Substitutions in a nanobody against an MmyB-like regulator

The starting design was a nanobody that sat against a largely helical surface of its target, an MmyB-like transcription regulator ligand binding domain-containing protein. All structures and changes in binding were computed, not measured. Numbering runs sequentially along each chain, without an antibody scheme.

Target sequence: MRPRPFPDDLVQAQQEWSHTYHRLAHRPDRTELRRRLNQLSTAVLFHPYWQEHGRTPAAWWELRSLGRGERSWR

Starting nanobody: DVQLQASGGGSVQAGGSLRLSCVASQNISRFFEVGWYRQVPGSQRERVALIIDDITAYAGSVEGRFTISRDNAKNSIYLQMNNLKPEDSAVYYCRAYSDYGYWGQGTQVTVSS

Predicted starting complex, target first:
């Protein structure tokens, strides 16, 4: 159970990952975007939240949806 | 039950390369998370590389040198290891997870300087 869905830093990392991914798709020659995407992938996948709460498919897809959305989730 | 068979380990000089393979007894597309871990005697098993969905992540010590991939058609998970260092010596285990986690038997990697 999660009264708040995720820690703020995890949500921010996922949102930045999604933004960086979109930018890299537009500018695939930008090595700094590729490097940043790799850093963000590690921050998301290895985040301590998962060790404390488990990484279920449902929780994973919920986080992913926040990274895609430009609107508030609720 | 799911069985995972890891292979491709061996001895190599520092700077060398190895490619590990892990073949699953069931279609690996059903697994939410796949990855490689490694263990040195006397230490805990540590994460090396993960694939979750279409996102990959690596331990900092292997970033830029190792590449994880999956091939659903061959029911396999791979770890390409380049520029190997003596510190990479360990038993490497593949893992697949959905509602339960399955481990391979492990394959020894030994890197000599």
């Amino acid at each position: 159970m999660r009264p708040r869905p995720f820690p703020d830093d995890l949500v921010q990392a996922q949102q930045e990952w999604s933004h960086t991914y979109h930018r890299l798709a537009h500018r695939p020659d930008r090595t700094e975007l590729r490097r940043r995407l790799n850093q963000l992938s590690t921050a998301v996948l290895f985040h301590p939240y998962w060790q404390e709460h488990g990484r279920t498919p449902a929780a994973w897809w919920e986080l992913r949806s926040l990274g895609r959305g430009e609107r508030s989730w609720r | 039950d799911v069985q995972l068979q890891a292979s491709g380990g061996g001895s190599v000089q520092a700077g060398g390369s190895l490619r590990l393979s892990c073949v699953a007894s069931q279609n690996i597309s059903r697994f939410f998370e796949v990855g490689w871990y490694r263990q040195v005697p006397g230490s805990q098993r540590e994460r090396v590389a993960l694939i979750i969905d279409d996102i990959t992540a690596y331990a900092g010590s292997v970033e830029g040198r190792f590449t994880i991939s999956r091939d659903n058609a061959k029911n396999s998970i791979y770890l390409q290891m380049n520029n190997l260092k003596p510190e990479d010596s360990a038993v490497y285990y593949c893992r697949a997870y959905s509602d339960y986690g399955y481990w391979g038997q492990g394959t020894q990697v030994t890197v000599s300087s």

CDR2 made most of the contacts. Its Leu50, Ile52, Ile55 and Ala57 covered a patch around the target's Leu45, Phe46 and Trp60, while its Asp53 paired with target Arg64. In CDR1, Phe32 lay against the target's Arg55, Pro57 and Trp60, and Glu33 formed a salt bridge with that arginine. Each step modified the incumbent, the best design so far.

Step 1 put leucine in place of Ala57 and phenylalanine in place of Tyr58. Predicted affinity came out behind the starting design's, with no reliable placement on the target. The alanine had nestled against the target's Thr42, Leu45 and Phe46, where leucine may have lacked room; the tyrosine had only grazed the surface.

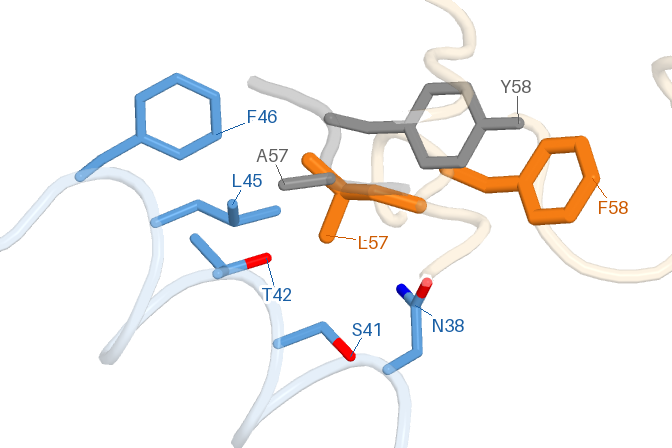
Leu57 and Phe58 near target Thr42, Leu45 and Phe46, with old side chains gray, new ones orange and target residues blue. Only one of the repeated predictions is pictured each time, with dashes for its possible hydrogen bonds; some don't hold up in repeat predictions, and the text doesn't count them.

Step 2 put valine in place of Ile52 and threonine in place of Ile55. Binding was presumably enhanced, and this became the incumbent. Valine kept the packing against target Leu45, Arg55 and Trp60. Threonine gave up contact with target Trp17 but hydrogen-bonded to Arg64, which isoleucine had merely leaned on. A small polar side chain plausibly suited this border between greasy and charged surface, though neither substitution was tested alone.

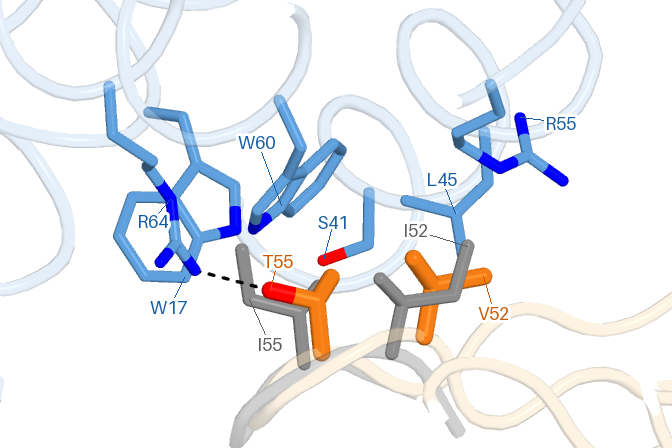
Binder Val52 and Thr55 beside target Leu45, Trp60 and Arg64.

Step 3 put threonine in place of Val52 and aspartate in place of Thr55. The binder was predicted to fall far short of the incumbent, and its position was uncertain. Both old residues had rested on target Leu45 and Trp60, where burying a hydroxyl and a charge was probably costly.

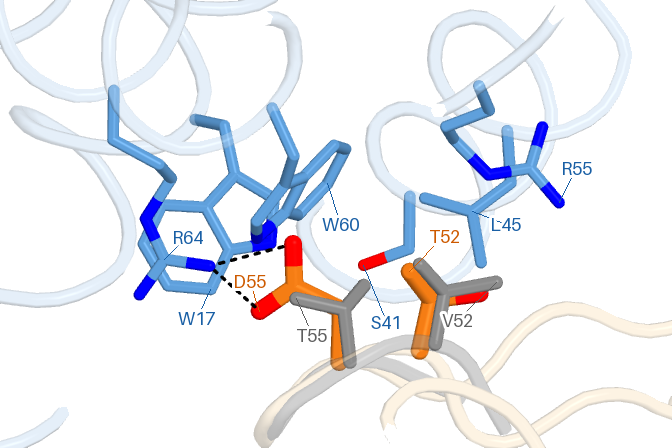
Binder Thr52 and Asp55 near target Leu45, Trp60 and Arg64.

Step 4 put threonine in place of Phe32, serine in place of Asp54, proline in place of Ala57 and arginine in place of Tyr58. In the model, the variant greatly underperformed the incumbent and found no settled orientation. It removed a ring from target Pro57 and Trp60 and the salt bridge Asp54 now made with target Arg64. Proline might also have distorted the neighboring backbone, which hydrogen-bonded to target Thr42.

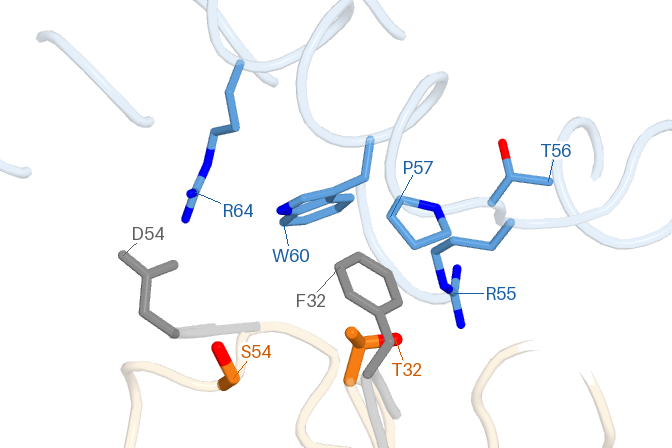
Thr32 and Ser54 near target Pro57, Trp60 and Arg64, with the variant laid onto the earlier pose.

Step 5 put glycine in place of Tyr58 and serine in place of CDR3's Tyr97. Binding was expected to be much weaker, and no dependable complex emerged. Tyr58 had bonded to target Thr42 through its backbone, and Tyr97 had only brushed target Arg55. Lost side-chain contacts explained little, though glycine may have loosened the loop.

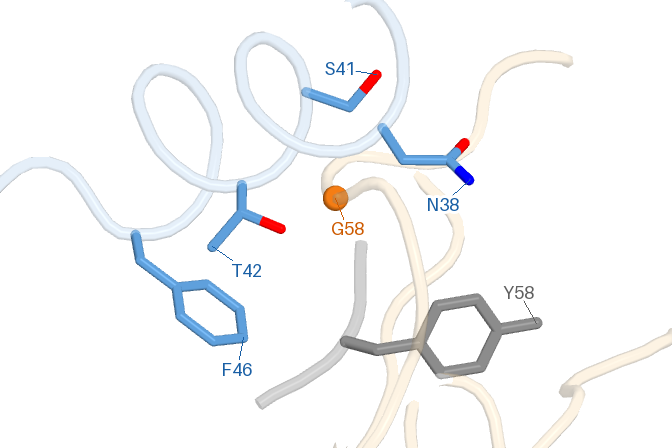
Gly58 near target Thr42 and Phe46, with the variant laid onto the earlier pose.

Step 6 put tryptophan in place of Phe32 and isoleucine in place of Val52. Binding was likely to be far poorer, with the docking left unresolved. Isoleucine had fitted in the starting design, so suspicion fell on tryptophan, perhaps too large for phenylalanine's place against target Pro57 and Trp60.

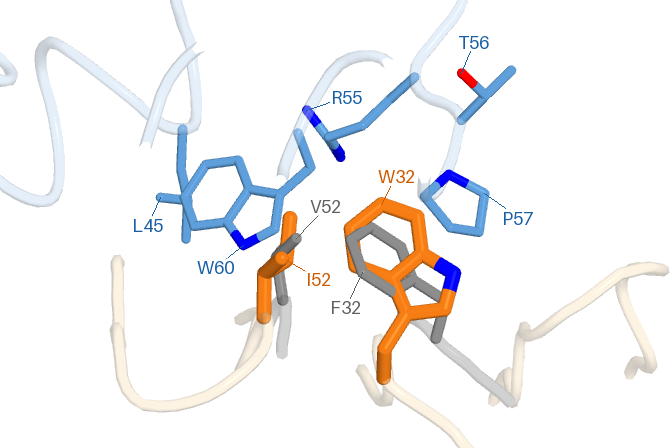
Trp32 and Ile52 near target Arg55, Pro57 and Trp60.

Step 7 put phenylalanine in place of Val52, tryptophan in place of Thr55, leucine in place of Thr56 and lysine in place of Tyr58. Computed affinity came out far behind, without a credible binding mode. The hydroxyl that had bonded to target Arg64 was gone, and the new rings may together have overfilled the space over target Leu45 and Trp60.

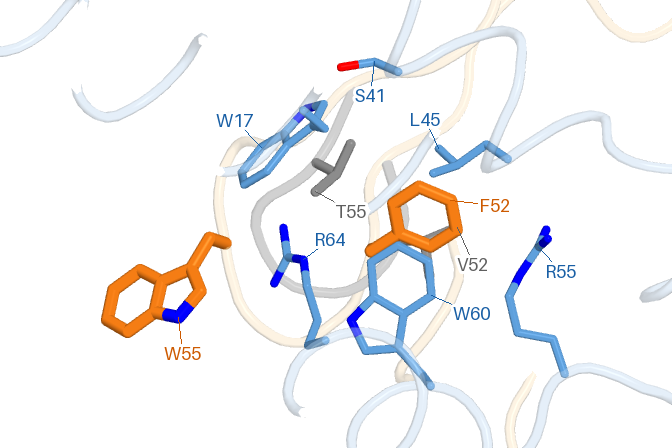
Binder Phe52 and Trp55 near target Leu45, Trp60 and Arg64, with the variant laid onto the earlier pose.

Step 8 put serine in place of Phe32, proline in place of Asp53, tryptophan in place of Tyr58 and arginine in place of Tyr97. Predicted binding was sharply reduced, and the nanobody could not be placed reliably. Phe32 and Asp53 had both lain against target Trp60, the aspartate also hydrogen-bonding to it. Losing these contacts could have mattered, as could adding positive charge near target Arg55.

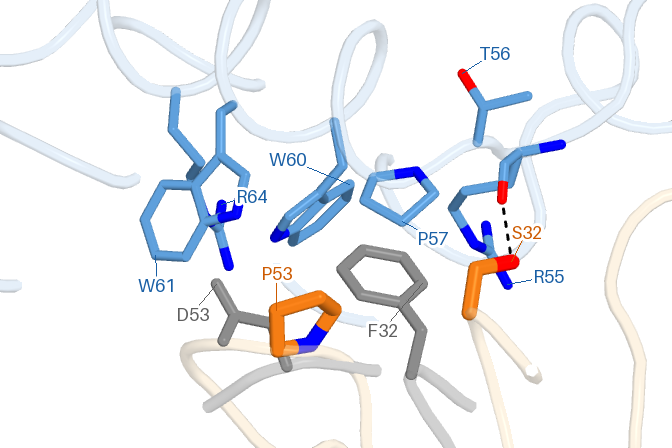
Ser32 and Pro53 near target Pro57, Trp60 and Trp61.

Step 9 put tyrosine in place of Asp53 and histidine in place of Tyr97. The model had this variant outbinding the incumbent, which it replaced. Tyrosine traded the hydrogen bond to target Trp60 for packing across Pro57, Trp60 and Trp61, ring-shaped side chains well suited to an aromatic partner. Binder Phe32 left target Trp60 and gained contact with target Thr56. Histidine stayed peripheral, making tyrosine the likelier, though unproven, contributor.

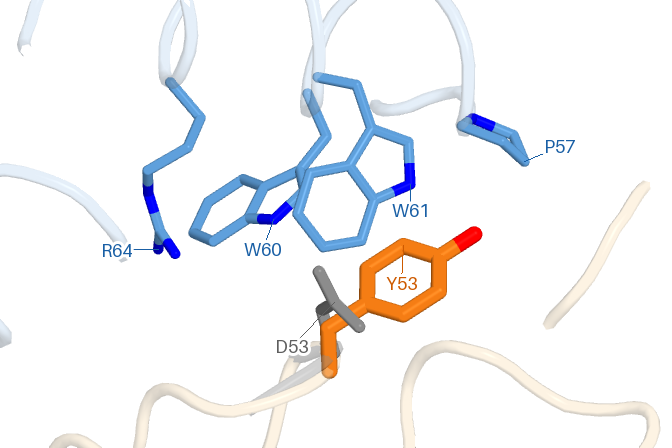
Tyr53 against target Pro57, Trp60 and Trp61.

Step 10 put valine in place of Tyr53 and tyrosine in place of Ala59. The binder was predicted to underperform the incumbent by a wide margin. It docked differently, with valine against the target's Arg34, Leu37 and Asn38, and the new tyrosine grazing Leu45 where alanine had grazed Phe46. Removing the ring from the target's tryptophans may have released the earlier arrangement.

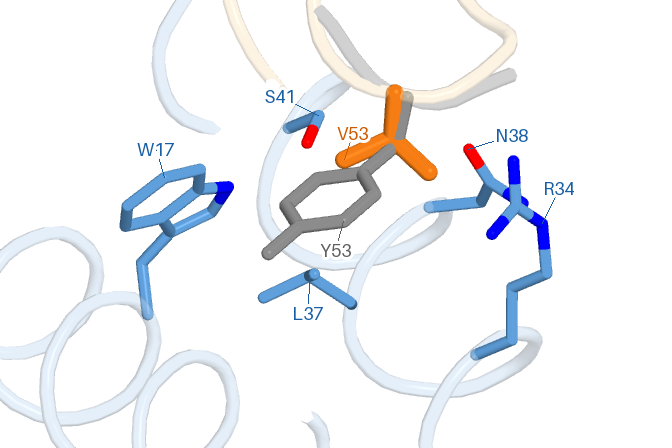
Val53 near target Arg34, Leu37 and Asn38, with the old binder laid onto the new pose.

Step 11 put phenylalanine in place of both Val52 and Tyr53, serine in place of Thr55 and proline in place of Thr56. Expected binding was weaker than the incumbent's. Both phenylalanines kept their predecessors' partners, and proline's backbone bonded to target Ser41. Serine still reached target Arg64 but no longer packed against Ser41, Leu45 or Trp60, while binder Phe32 lost the target's Arg55 and Thr56. The thinner packing may explain the decline.

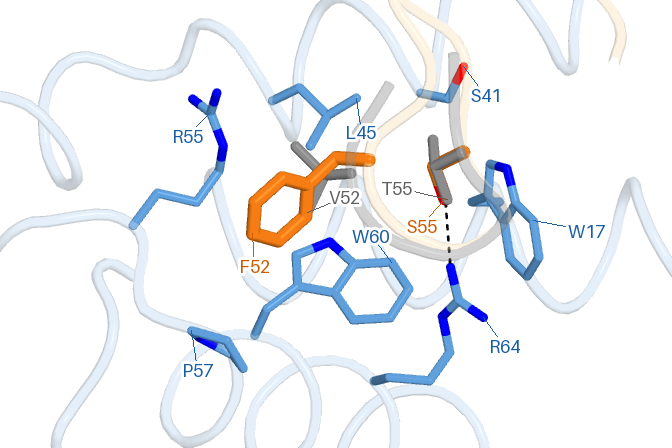
Binder Phe52 and Ser55 near target Leu45, Trp60 and Arg64.

Step 12 put aspartate in place of Leu50 and arginine in place of Tyr53. Binding was likely to be much poorer, and no convincing complex formed. Leucine had covered target Phe46, and tyrosine the target's Pro57, Trp60 and Trp61; charged side chains were presumably poor covers for these mostly nonpolar surfaces.

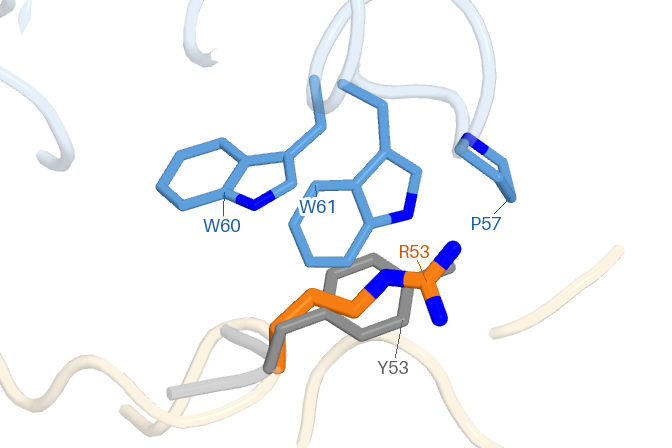
Arg53 near target Pro57, Trp60 and Trp61, with the variant laid onto the earlier pose.

Step 13 put asparagine in place of Leu50, histidine in place of Tyr53 and serine in place of both Thr56 and Ala57. Modelled affinity came out well behind, with no trustworthy orientation. Polar groups replaced the leucine and alanine that had covered target Phe46, and the ring facing target Trp60 shrank, probably weakening hydrophobic packing at both sites.

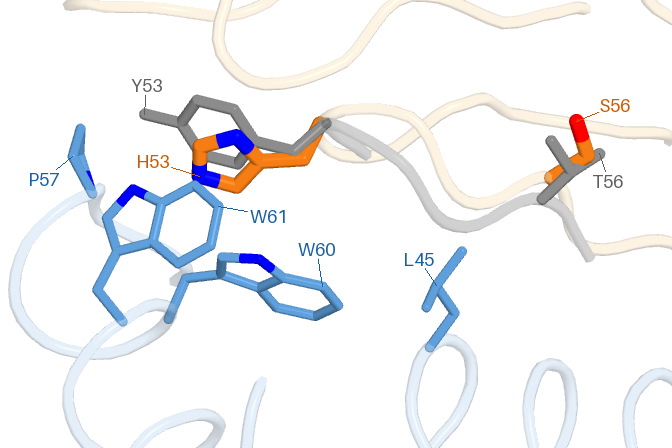
Binder His53 and Ser56 near target Leu45, Trp60 and Trp61, with the variant laid onto the earlier pose.

Step 14 put aspartate in place of Tyr53 and isoleucine in place of Thr55, both starting residues. Binding was presumably reduced. Aspartate bonded to target Trp60 and Arg64, and isoleucine regained target Trp17. These apparently did not repay the loss of tyrosine's packing on target Pro57 and Trp61 and of threonine's hydrogen bond.

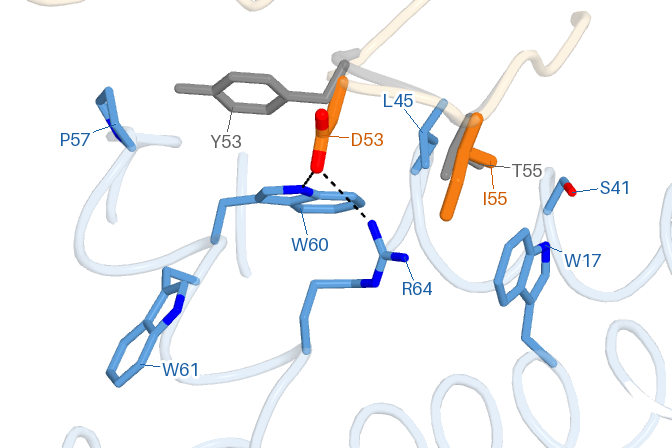
Binder Asp53 and Ile55 near target Trp17, Trp60 and Arg64.

Step 15 put serine in place of Asp54 and leucine in place of Thr56. The variant was predicted to underperform the incumbent. Leucine, like threonine, only skimmed target Ser41 and Leu45. Serine made no lasting contact, so the lost salt bridge to target Arg64 was the likelier cause.

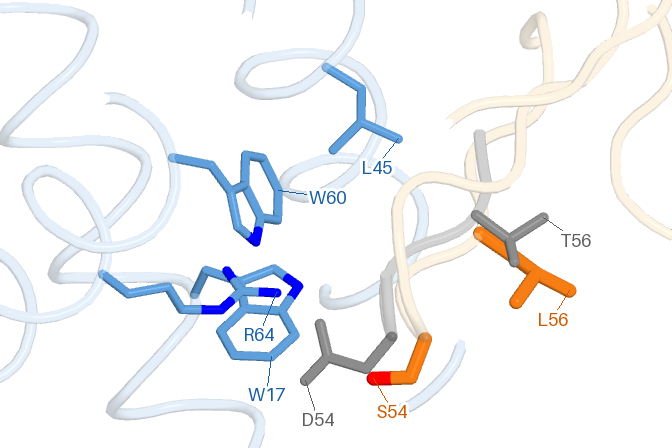
Binder Ser54 and Leu56 near target Leu45 and Arg64.

Step 16 put tyrosine in place of Phe32, phenylalanine in place of both Leu50 and Tyr58, and tryptophan in place of Asp54. In the prediction it trailed the incumbent badly and had no well-defined placement. The salt bridge to target Arg64 was again removed, and larger side chains may have crowded target Phe46 and the stretch from Arg55 to Pro57.

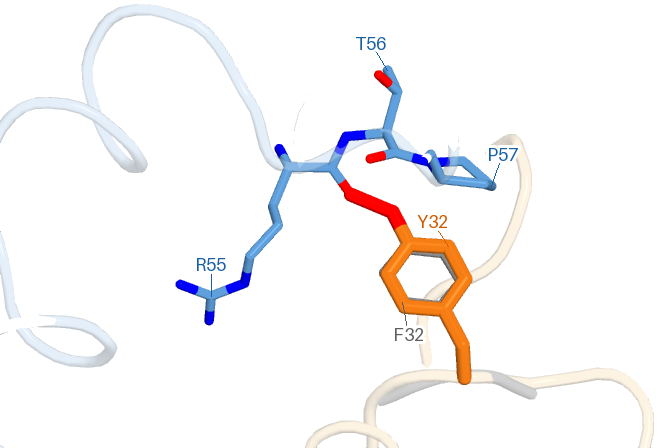
Tyr32 near target Arg55, Thr56 and Pro57.

Step 17 put leucine in place of both Val34 and His97, serine in place of Tyr58 and arginine in place of Tyr100. Binding was expected to be stronger, and this became the incumbent. Serine's backbone hydrogen-bonded to target Thr42, which tyrosine had lately only grazed. Binder Ala59 settled onto target Phe46 and framework Arg47 onto target Gln51, while binder Thr55 lost target Ser41. Binder positions 34 and 100 still made no steady contact, and 97 remained marginal. The loop may have seated more closely, but no single substitution could be credited.

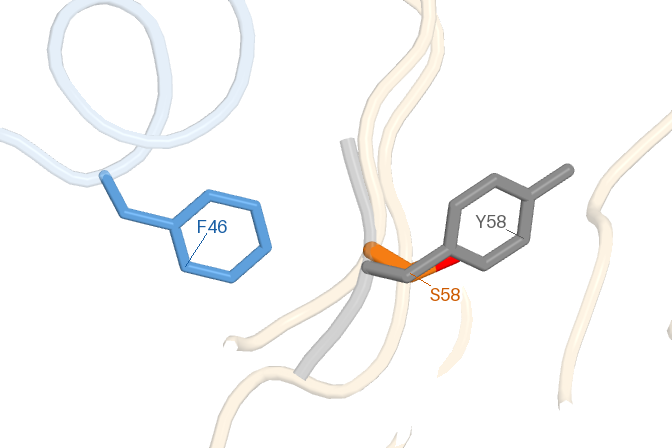
Ser58 near target Phe46.

Step 18 put leucine in place of Tyr53, glutamine in place of Asp54, methionine in place of Ser58 and glutamate in place of Leu97. Binding was likely to be far poorer. Leucine scarcely reached target Trp60, glutamine lost the salt bridge to target Arg64, and glutamate found no partner. Methionine kept the backbone bond to target Thr42, but binder Leu50 and Ala59 lost target Leu45 and Phe46, respectively. Shedding both ring and charge probably accounted for much of the drop.

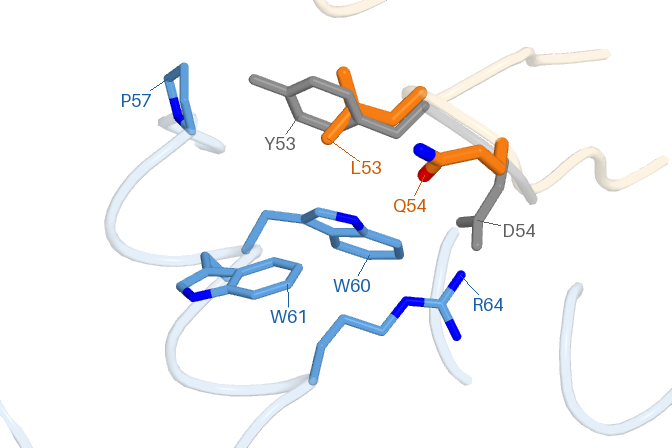
Leu53 and Gln54 near target Pro57, Trp60, Trp61 and Arg64.

The best design was that of step 17, predicted to bind far better than the start, with a confidently modelled interface. It carried Leu34, Val52, Tyr53, Thr55, Ser58, Leu97 and Arg100.

Final nanobody: DVQLQASGGGSVQAGGSLRLSCVASQNISRFFELGWYRQVPGSQRERVALIVYDTTASAGSVEGRFTISRDNAKNSIYLQMNNLKPEDSAVYYCRALSDRGYWGQGTQVTVSS

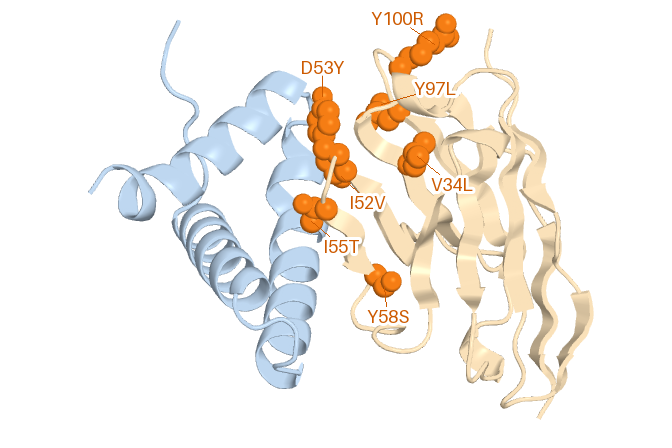
The final complex, with the target pale blue, the binder pale orange and side chains differing from the start as orange spheres.

For this target, the predictions favored an interface carried by CDR2. They preferred an aromatic ring at binder position 53 against target Pro57, Trp60 and Trp61, and Asp54 and Thr55 to engage target Arg64, the threonine also supplying packing. Compact nonpolar side chains, the binder's Leu50, Val52, Ala57 and Ala59, suited the patch around target Leu45 and Phe46, while position 58 bonded to target Thr42 through its backbone. Outside CDR2, Phe32 and Glu33 held the loop around target Arg55, and Arg47 met target Phe46 and Gln51.

Substitutions always came in groups, so individual preferences remained inferences. The predictions argued against replacing Phe32, removing the charge at 54, enlarging binder Ala57, or putting polar side chains at 50 and 52.